Designing a minibinder against a Nostoc FG-GAP repeat protein

The target is an FG-GAP repeat domain-containing protein from an unclassified Nostoc, possibly a single domain of it: MKVGYRLLMMALTVPFLIGISNFKAKAQITTQQWGTTGDIPVPGDYDGDGKNDFAVWRPNNGTWYVIKSSTGQIITQQWGTTGDRPAPGDYSGDGKNDFAVWRPNNGTWYIFTNLQ

The starting minibinder: QPFDREPDFEFDFTARADFARFRERIERFRDEYRFSAAEIDRMIDRFFRRRGKIRVRIFILPNGVIFEVTPL

A model of the two together, with the target as the first chain:
């Protein structure tokens, strides 16, 4: 699944405004492509830096793919299996999203928290 | 991830009294596992309040902790 906005950096200083059509429309837009067909978006703060990371969960291999917002580094973590529903959140209370899935066929939450 | 091994802890939470027994047991081992008993207690209490009776299985790993929370 693609994240729907594009990184756009604009110079915001406009010393002269006559006839500028671009003046009206330039909002700052951030875009990031991440994921593929069938992935489930699971954004959140996985590294505890206070910023949400782009992340997807891939059902066919049970793998979380996370782009750290601070560094651009990619984290992968296998947790869950086909048929699970991702349920990320900070279950342990340490300020970082935990990897969690809910398995509909037995009603069980499977939560992996990194206690560092 | 399915596990073949036995959990380090397994508790059924069917009534409020079960939380006192759980706190007493997990407190004895908190220094051994270097995790916050208060944070774990709050997490389990939230599940119990929202889901009712639950079974909690806990697996302690070198790099983290696994919780399996199943409705009873």
């Amino acid at each position: 699944m693609k994240v729907g906005y594009r990184l756009l950096m604009m110079a915001l200083t406009v010393p002269f405004l006559i006839g500028i059509s671009n003046f009206k429309a330039k909002a700052q837009i951030t875009t990031q492509q991440w994921g593929t067909t069938g992935d489930i978006p699971v954004p959140g703060d996985y590294d505890g830096d206070g910023k949400n990371d782009f992340a997807v969960w891939r059902p066919n291999n049970g793998t979380w793919y996370v782009i750290k917002s601070s560094t651009g580094q990619i984290i992968t973590q296998q947790w869950g299996t086909t048929g699970d529903r991702p349920a990320p959140g900070d279950y342990s209370g340490d300020g970082k999203n935990d990897f969690a899935v809910w398995r509909p066929n037995n009603g069980t939450w499977y939560i992996f928290t990194n206690l560092q | 991830q399915p596990f073949d091994r036995e959990p380090d802890f397994e508790f059924d939470f069917t009534a409020r009294a079960d939380f006192a027994r759980f706190r007493e047991r997990i407190e004895r081992f908190r220094d051994e596992y270097r995790f916050s008993a208060a944070e774990i207690d709050r997490m389990i209490d939230r599940f119990f309040r929202r889901r009712g009776k639950i079974r909690v299985r806990i697996f302690i790993l070198p790099n983290g902790v696994i919780f399996e929370v199943t409705p009873l």

All structures and binding outcomes here are computed, not measured.

Step 1. What happens when the starting binder, our first parent, receives Gln1→Met + Ile66→Leu + Phe67→Trp + Glu68→Arg?

Prediction: It ranks worse, so the parent stays. In the binder's third strand, Trp67 keeps its contacts and adds a hydrogen bond to target Thr113, Arg68 still meets target Tyr110, and Leu66 trades target Phe112 for Tyr110. Met1 settles against target Trp79, Gly80 and Tyr110. These largely intact or added contacts do not explain the decline.

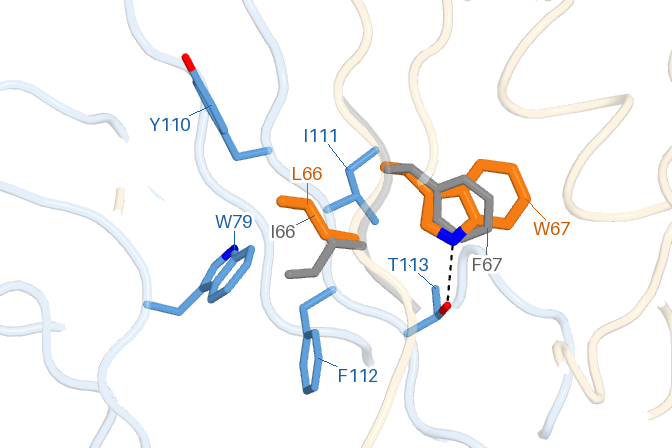
Phe67→Trp and Ile66→Leu near target Trp79 and Tyr110 to Thr113, with old side chains gray, new ones orange and target residues blue. Each close-up shows one of several predicted models, with close polar atoms joined by dashes; the text counts only contacts that most of the models share.

Step 2. How does Phe35→Asp + Arg51→Phe compare?

Prediction: The pair is predicted to be harmless but no help, and is not kept. Loop position 35 has no lasting target contact either way. In the second helix, Phe51 rests on target Trp109, which arginine only grazed. Binder Phe67 loses target Ile111 and binder Pro71 loses target Gly107, perhaps offsetting that gain.

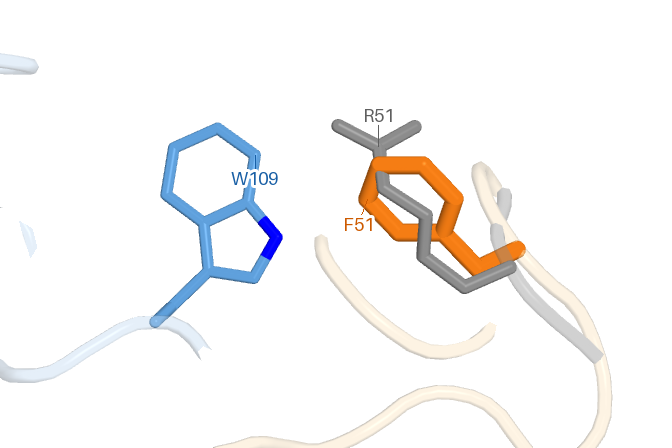
Arg51→Phe beside target Trp109.

Step 3. What follows from Phe47→Met + Asn63→Leu + Ile66→Met + Val69→Gln?

Prediction: The variant ranks far worse and is dropped. It cannot be placed reliably on the target. In the parent, Phe47 reaches from the second helix to target Tyr91, Trp109 and Ile111, while Ile66 touches target Trp79 and Phe112. Replacing the β-branched Ile66 and Val69, both good strand formers, may weaken the binding strand.

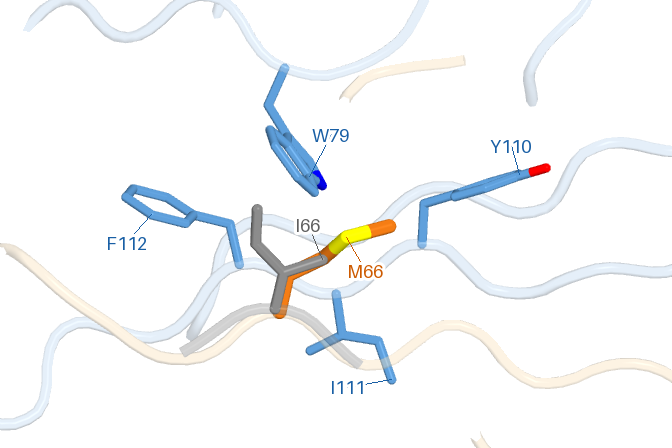
Ile66→Met with target Trp79, Tyr110, Ile111 and Phe112.

Step 4. Does Met43→Phe + Asn63→Thr + Gly64→Asp + Glu68→Phe improve on the parent?

Prediction: Predicted affinity is much lower, and the parent stands. No dependable binding mode emerges. The mutations replace Met43, the second helix's contact with target Tyr91, and Glu68, which lies against target Tyr110. Bulky rings might fit these sites poorly, but the effects cannot be separated.

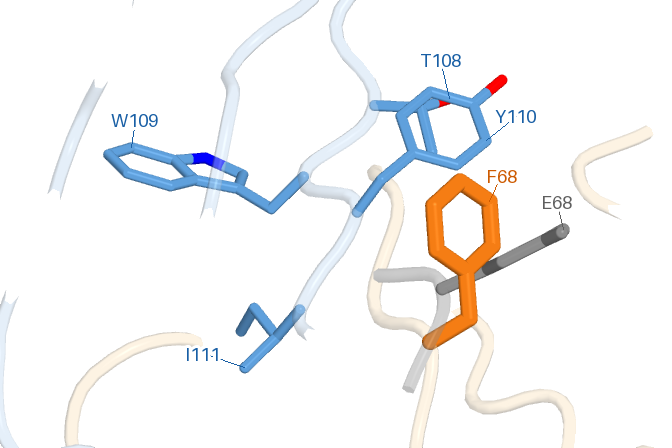
Glu68→Phe near target Thr108 to Ile111, with the variant overlaid on the parent's pose.

Step 5. What is the effect of Phe3→Tyr + Ile40→Thr?

Prediction: The pair is predicted to boost binding, and this design becomes the parent. In the N-terminal loop, Phe3 had no lasting target contact, whereas Tyr3 leans against target Trp79. A ring with a polar hydroxyl may suit this partly exposed edge. Position 40, in the second helix, makes no steady contact before or after. Tyr3 is the more visible explanation, though neither mutation is tested alone.

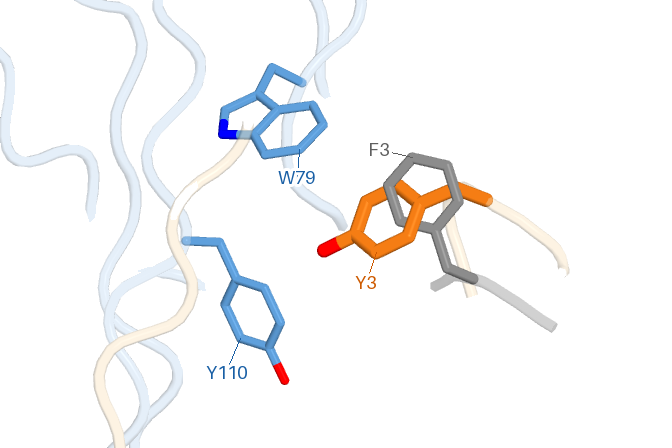
Phe3→Tyr with target Trp79 and Tyr110.

Step 6. How does the new parent respond to Arg34→Met + Phe47→Leu + Arg51→Tyr + Val69→Thr?

Prediction: The result is a far poorer predicted binder and is discarded. Leu47 retains target Trp109 but loses Tyr91 and Ile111, suggesting that leucine cannot span the patch the ring covered. Loop residue 34 gives up target Leu115, and Tyr51 only brushes the target. Thr69 preserves the backbone hydrogen bond to target Trp109.

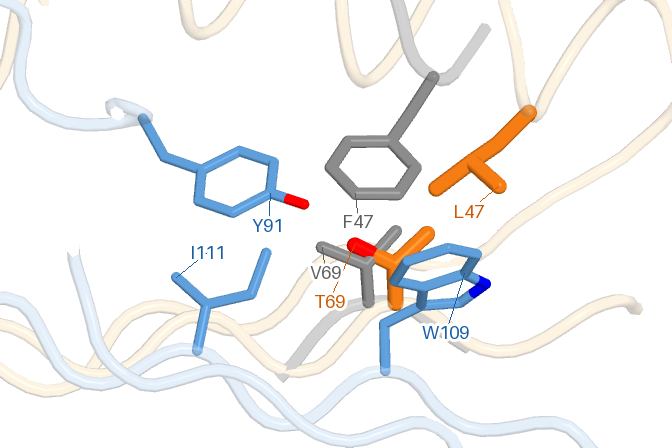
Phe47→Leu and Val69→Thr near target Tyr91, Trp109 and Ile111.

Step 7. What does Asn63→Lys + Ile66→Pro + Phe67→Tyr + Glu68→Gln do?

Prediction: It is predicted to be very harmful and is set aside. The complex becomes too uncertain to assign contacts. The parent's third strand pairs with the target backbone, Phe67 bonding to target Ile111 and the nearby Asn63 to target Leu115. Proline lacks an amide hydrogen and distorts strands, so Pro66 is a plausible cause.

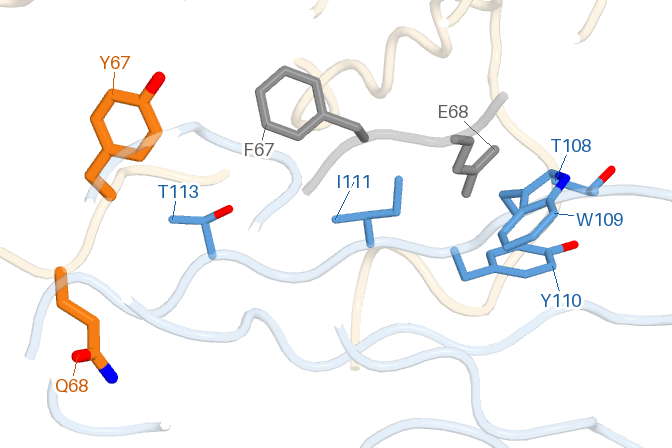
Phe67→Tyr and Glu68→Gln near target Thr108 to Ile111 and Thr113, superimposed on the parent's pose.

Step 8. Where does Glu39→Leu + Arg51→Ile + Glu68→Met + Thr70→Leu rank?

Prediction: It ranks far worse, leaving the parent in place. Its position on the target is unresolved. Every mutation makes a polar residue hydrophobic. Leu70 cannot supply a side-chain hydrogen bond like that of Thr70 to target Thr108, and leucine may be a poor match for target Ser92 and Gly93, where Glu39 sat.

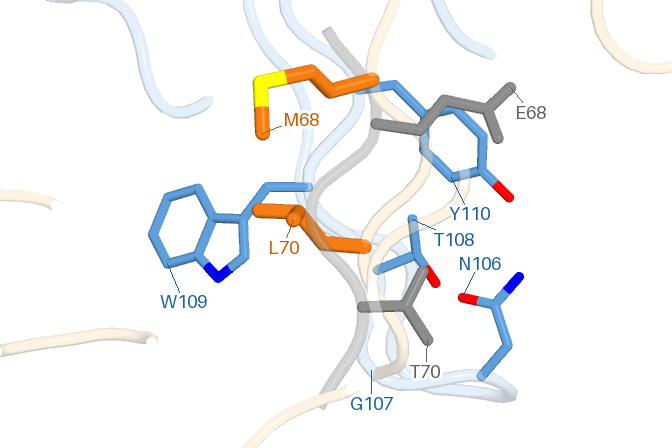
Glu68→Met and Thr70→Leu along target Asn106 to Tyr110, shown in the parent's pose.

Step 9. What comes of Phe47→Ile + Arg51→Lys, both in the second helix?

Prediction: Predicted affinity is much lower, so neither is kept. Like leucine, Ile47 holds target Trp109 but loses Tyr91 and Ile111. Lys51 gives up only a glancing contact with target Trp109. Position 51 accepted phenylalanine in step 2, so the smaller, branched residue at 47 is the likelier cause.

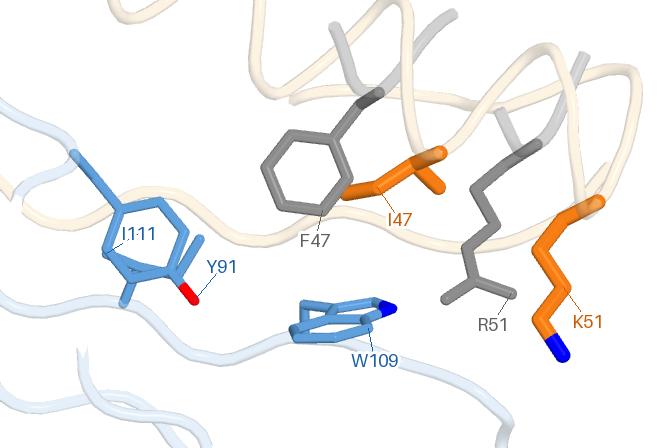
Phe47→Ile and Arg51→Lys with target Tyr91, Trp109 and Ile111.

Step 10. How does Gly64→Thr + Glu68→Met, in the third strand, fare?

Prediction: The pair is predicted to diminish binding sharply and is rejected. The binder adopts a different pose. Position 64 moves from around target Phe112 to Trp109, hydrogen bonding to the backbone of target Gly107. Met68 leaves target Tyr110 for Tyr91 and Ile111. A newly hydrophobic side chain may favor that patch over the original alignment.

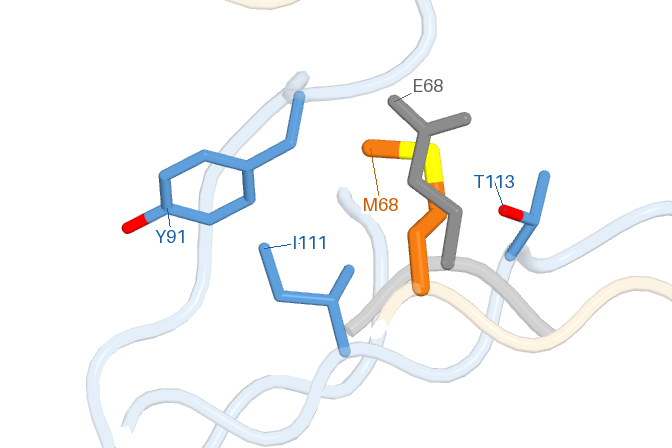
Glu68→Met with target Tyr91, Ile111 and Thr113, with the parent overlaid on the variant's pose.

Step 11. What results from Arg34→Val + Glu39→Lys + Phe47→Val + Phe67→Leu?

Prediction: This is a much poorer predicted binder, and the parent remains. Lys39 forms a salt bridge with target Asp90, Val34 still touches target Leu115, and Leu67 keeps its hold on target Ile111. Val47, however, only skims target Trp109. The charge pair apparently cannot make up for the lost hydrophobic contact.

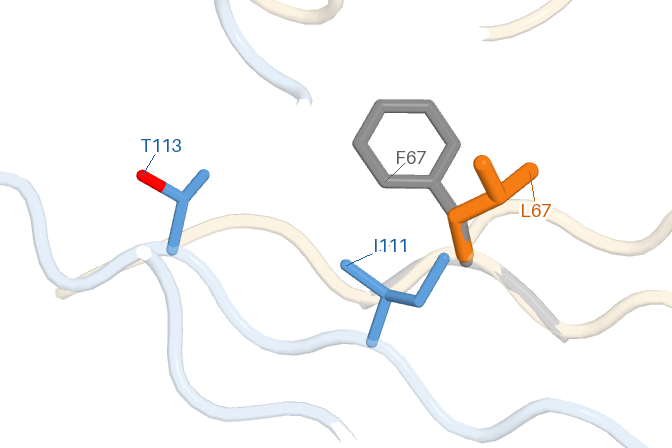
Phe67→Leu beside target Ile111 and Thr113.

Step 12. What about Glu39→Ser + Phe47→Ile + Val65→Thr + Pro71→Asn?

Prediction: The set ranks far worse and is not carried forward. Ile47 has no lasting target contact, Asn71 loses target Gly107, and the short Ser39 scarcely reaches target Ser92. Thr65 maintains the backbone bond to target Thr113, but binder Asn63 loses its bond to target Leu115. The interface seems to thin in several places at once.

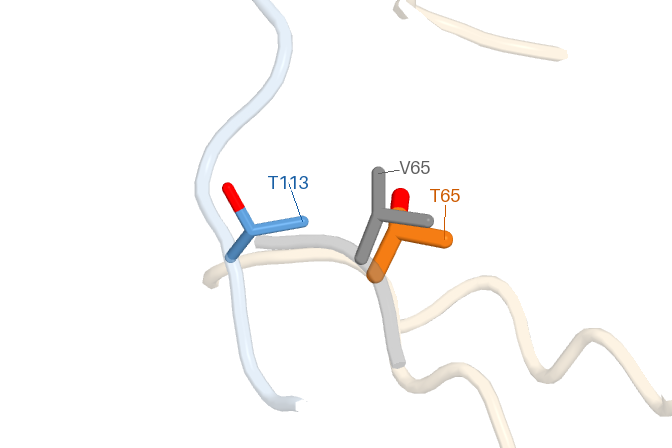
Val65→Thr beside target Thr113.

Step 13. What is the effect of Glu27→Ala + Glu39→Arg + Gly64→Thr + Val65→Ile?

Prediction: The set is predicted to be helpful and becomes the parent. Arg39 keeps target Ser92 and Gly93, reaches Asp94 and hydrogen bonds to the Gly93 backbone. A positive side chain plausibly suits this acidic loop better than glutamate.

In the strand, Thr64 lies against target Phe112 and bonds to the Thr113 backbone, where glycine made only slight contact. Ile65 adds a hydrogen bond from its backbone to target Thr113, though binder Asn63 loses its bond to target Leu115. Ala27, in the first helix, makes no steady contact. No mutation earns sole credit, but Thr64 working here points to Met68 as the trouble in step 10.

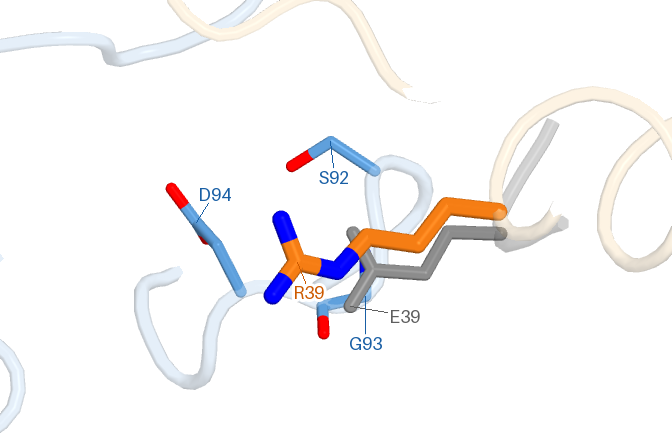
Glu39→Arg with target Ser92, Gly93 and Asp94.

Step 14. How does this parent take Phe47→Met + Ile65→Thr?

Prediction: Predicted affinity is about unchanged, so the parent is retained. Thr65 keeps the hydrogen bonding to target Thr113, which uses the binder's backbone. Met47 touches only target Trp109 and binder Arg39 loses some contact with target Gly93, but binder Arg46 gains a bond to the target Tyr91 backbone. That bond, or methionine's flexibility, may compensate. Losing the ring at 47 is therefore not always costly.

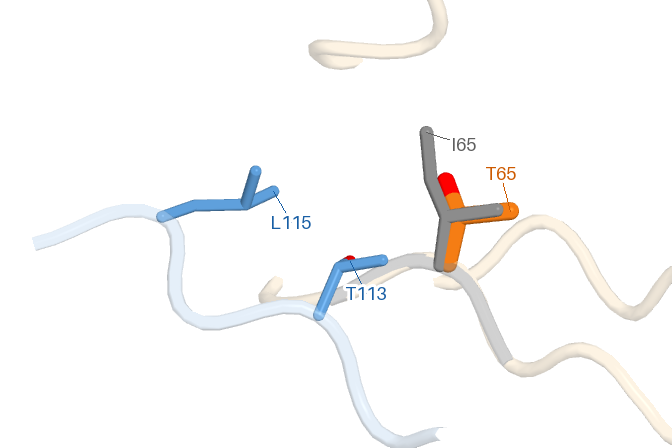
Ile65→Thr near target Thr113 and Leu115.

Step 15. What does Ile65→Leu + Glu68→Arg do?

Prediction: It ranks far worse and is dropped. Leu65 still bonds to target Thr113 and Arg68 still meets target Tyr110, so the contacts offer no explanation. Leucine's weaker preference for strands could matter, as could the charge reversal at 68, which step 1 also contained.

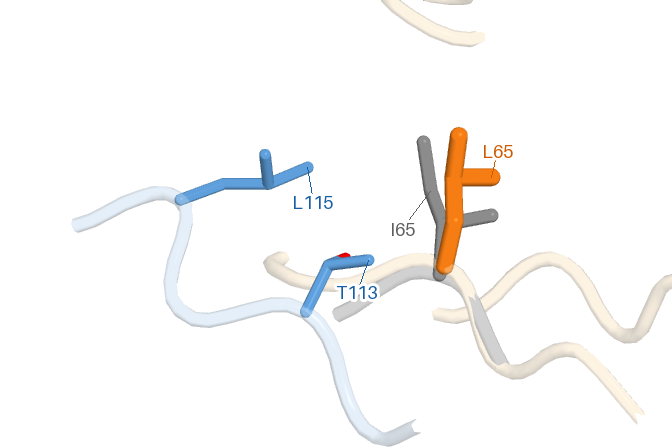
Ile65→Leu near target Thr113 and Leu115.

Step 16. How does Thr64→His + Val69→Lys compare?

Prediction: The pair is predicted to be very harmful, and the parent stays. His64 touches target Phe112 but lacks threonine's bond to the Thr113 backbone. Lys69 keeps its backbone pairing and lies against target Trp109, while binder Phe47 loses both Trp109 and Tyr91. The long lysine may be displacing the ring, a cost that new contacts from binder Arg42 and Asn63 do not appear to repay.

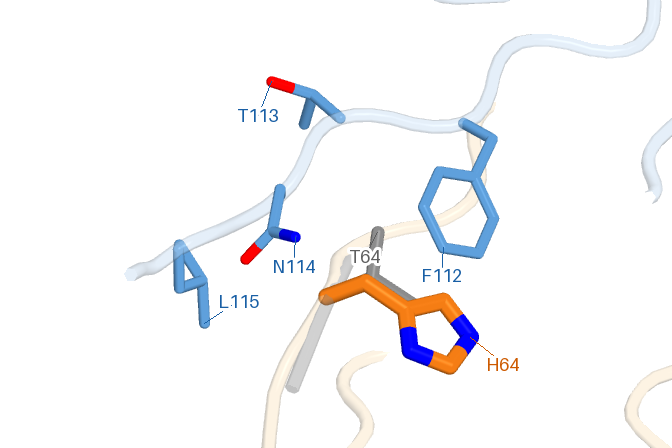
Thr64→His near target Phe112 to Leu115.

Step 17. What follows from Tyr33→Phe + Phe67→Leu?

Prediction: Predicted affinity is far lower, and the pair is not kept. Leu67 retains its backbone bond and side-chain contact with target Ile111 but no longer reaches Thr113, so the ring's breadth probably matters. Loop position 33 has no steady target contact, although losing its hydroxyl could affect the binder's fold.

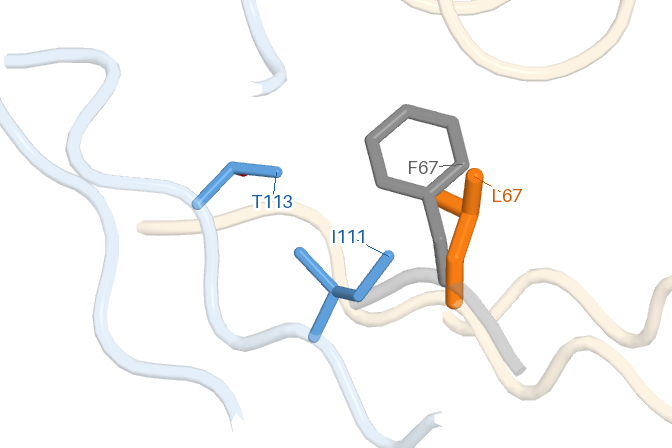
Phe67→Leu with target Ile111 and Thr113.

Step 18. What happens with Arg34→Asp + Phe67→Ala?

Prediction: The variant ranks far worse and is discarded. Ala67 also keeps target Ile111 and loses Thr113, and binder Ile65 loses part of its hydrogen bonding to Thr113. Asp34 gives up only a faint contact with target Leu115. Backbone pairing at 67 seems insufficient without a large side chain.

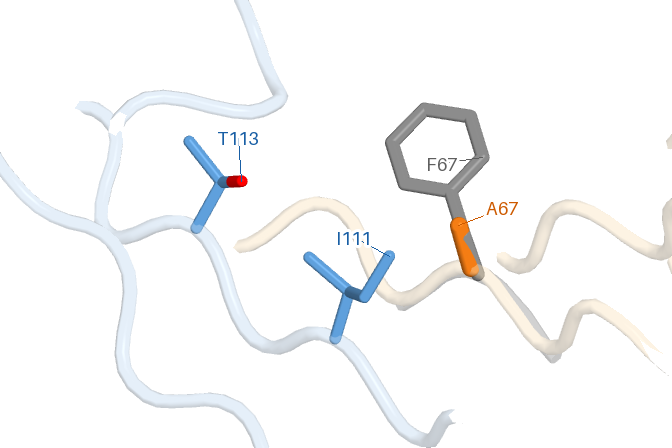
Phe67→Ala with target Ile111 and Thr113.

The best design is the one from step 13, carrying Phe3→Tyr + Glu27→Ala + Glu39→Arg + Ile40→Thr + Gly64→Thr + Val65→Ile. It ranks far better than the start, and its interface is modelled with confidence.

Its sequence: QPYDREPDFEFDFTARADFARFRERIARFRDEYRFSAARTDRMIDRFFRRRGKIRVRIFILPNTIIFEVTPL

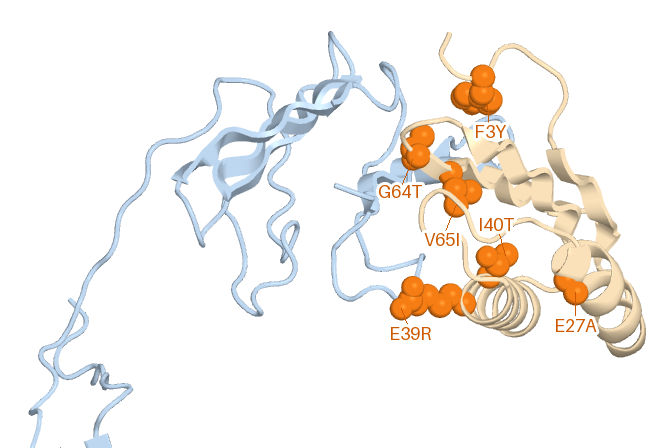
The final complex, with the target pale blue, the binder pale orange and side chains that differ from the start as orange spheres.

The predictions favor a binder strand whose positions 65, 67 and 69 pair with the backbone of target Thr113, Ile111 and Trp109. They favor β-branched residues along it: Thr64 and Ile66 at target Phe112, isoleucine, valine or threonine at 65, Val69, and Thr70 bonding to target Thr108. Phe67 covers target Ile111 and Thr113, and Glu68 lies against target Tyr110. Every variant replacing either ranks worse, though always with other mutations present.

From the second helix, the predictions favor Phe47 across target Tyr91, Trp109 and Ile111, Met43 beside Tyr91, and a long, positive hydrogen-bond donor, Arg39, at the target's Ser92 to Asp94 loop. Methionine at 47 is tolerated in one setting. At the edges, Tyr3 meets target Trp79 and Pro71 meets target Gly107.

The predictions argue against leucine, isoleucine or valine at 47, smaller side chains at 67, long ones at 69, and proline within the paired stretch of the strand. Since these mutations all came in groups, each preference is an inference.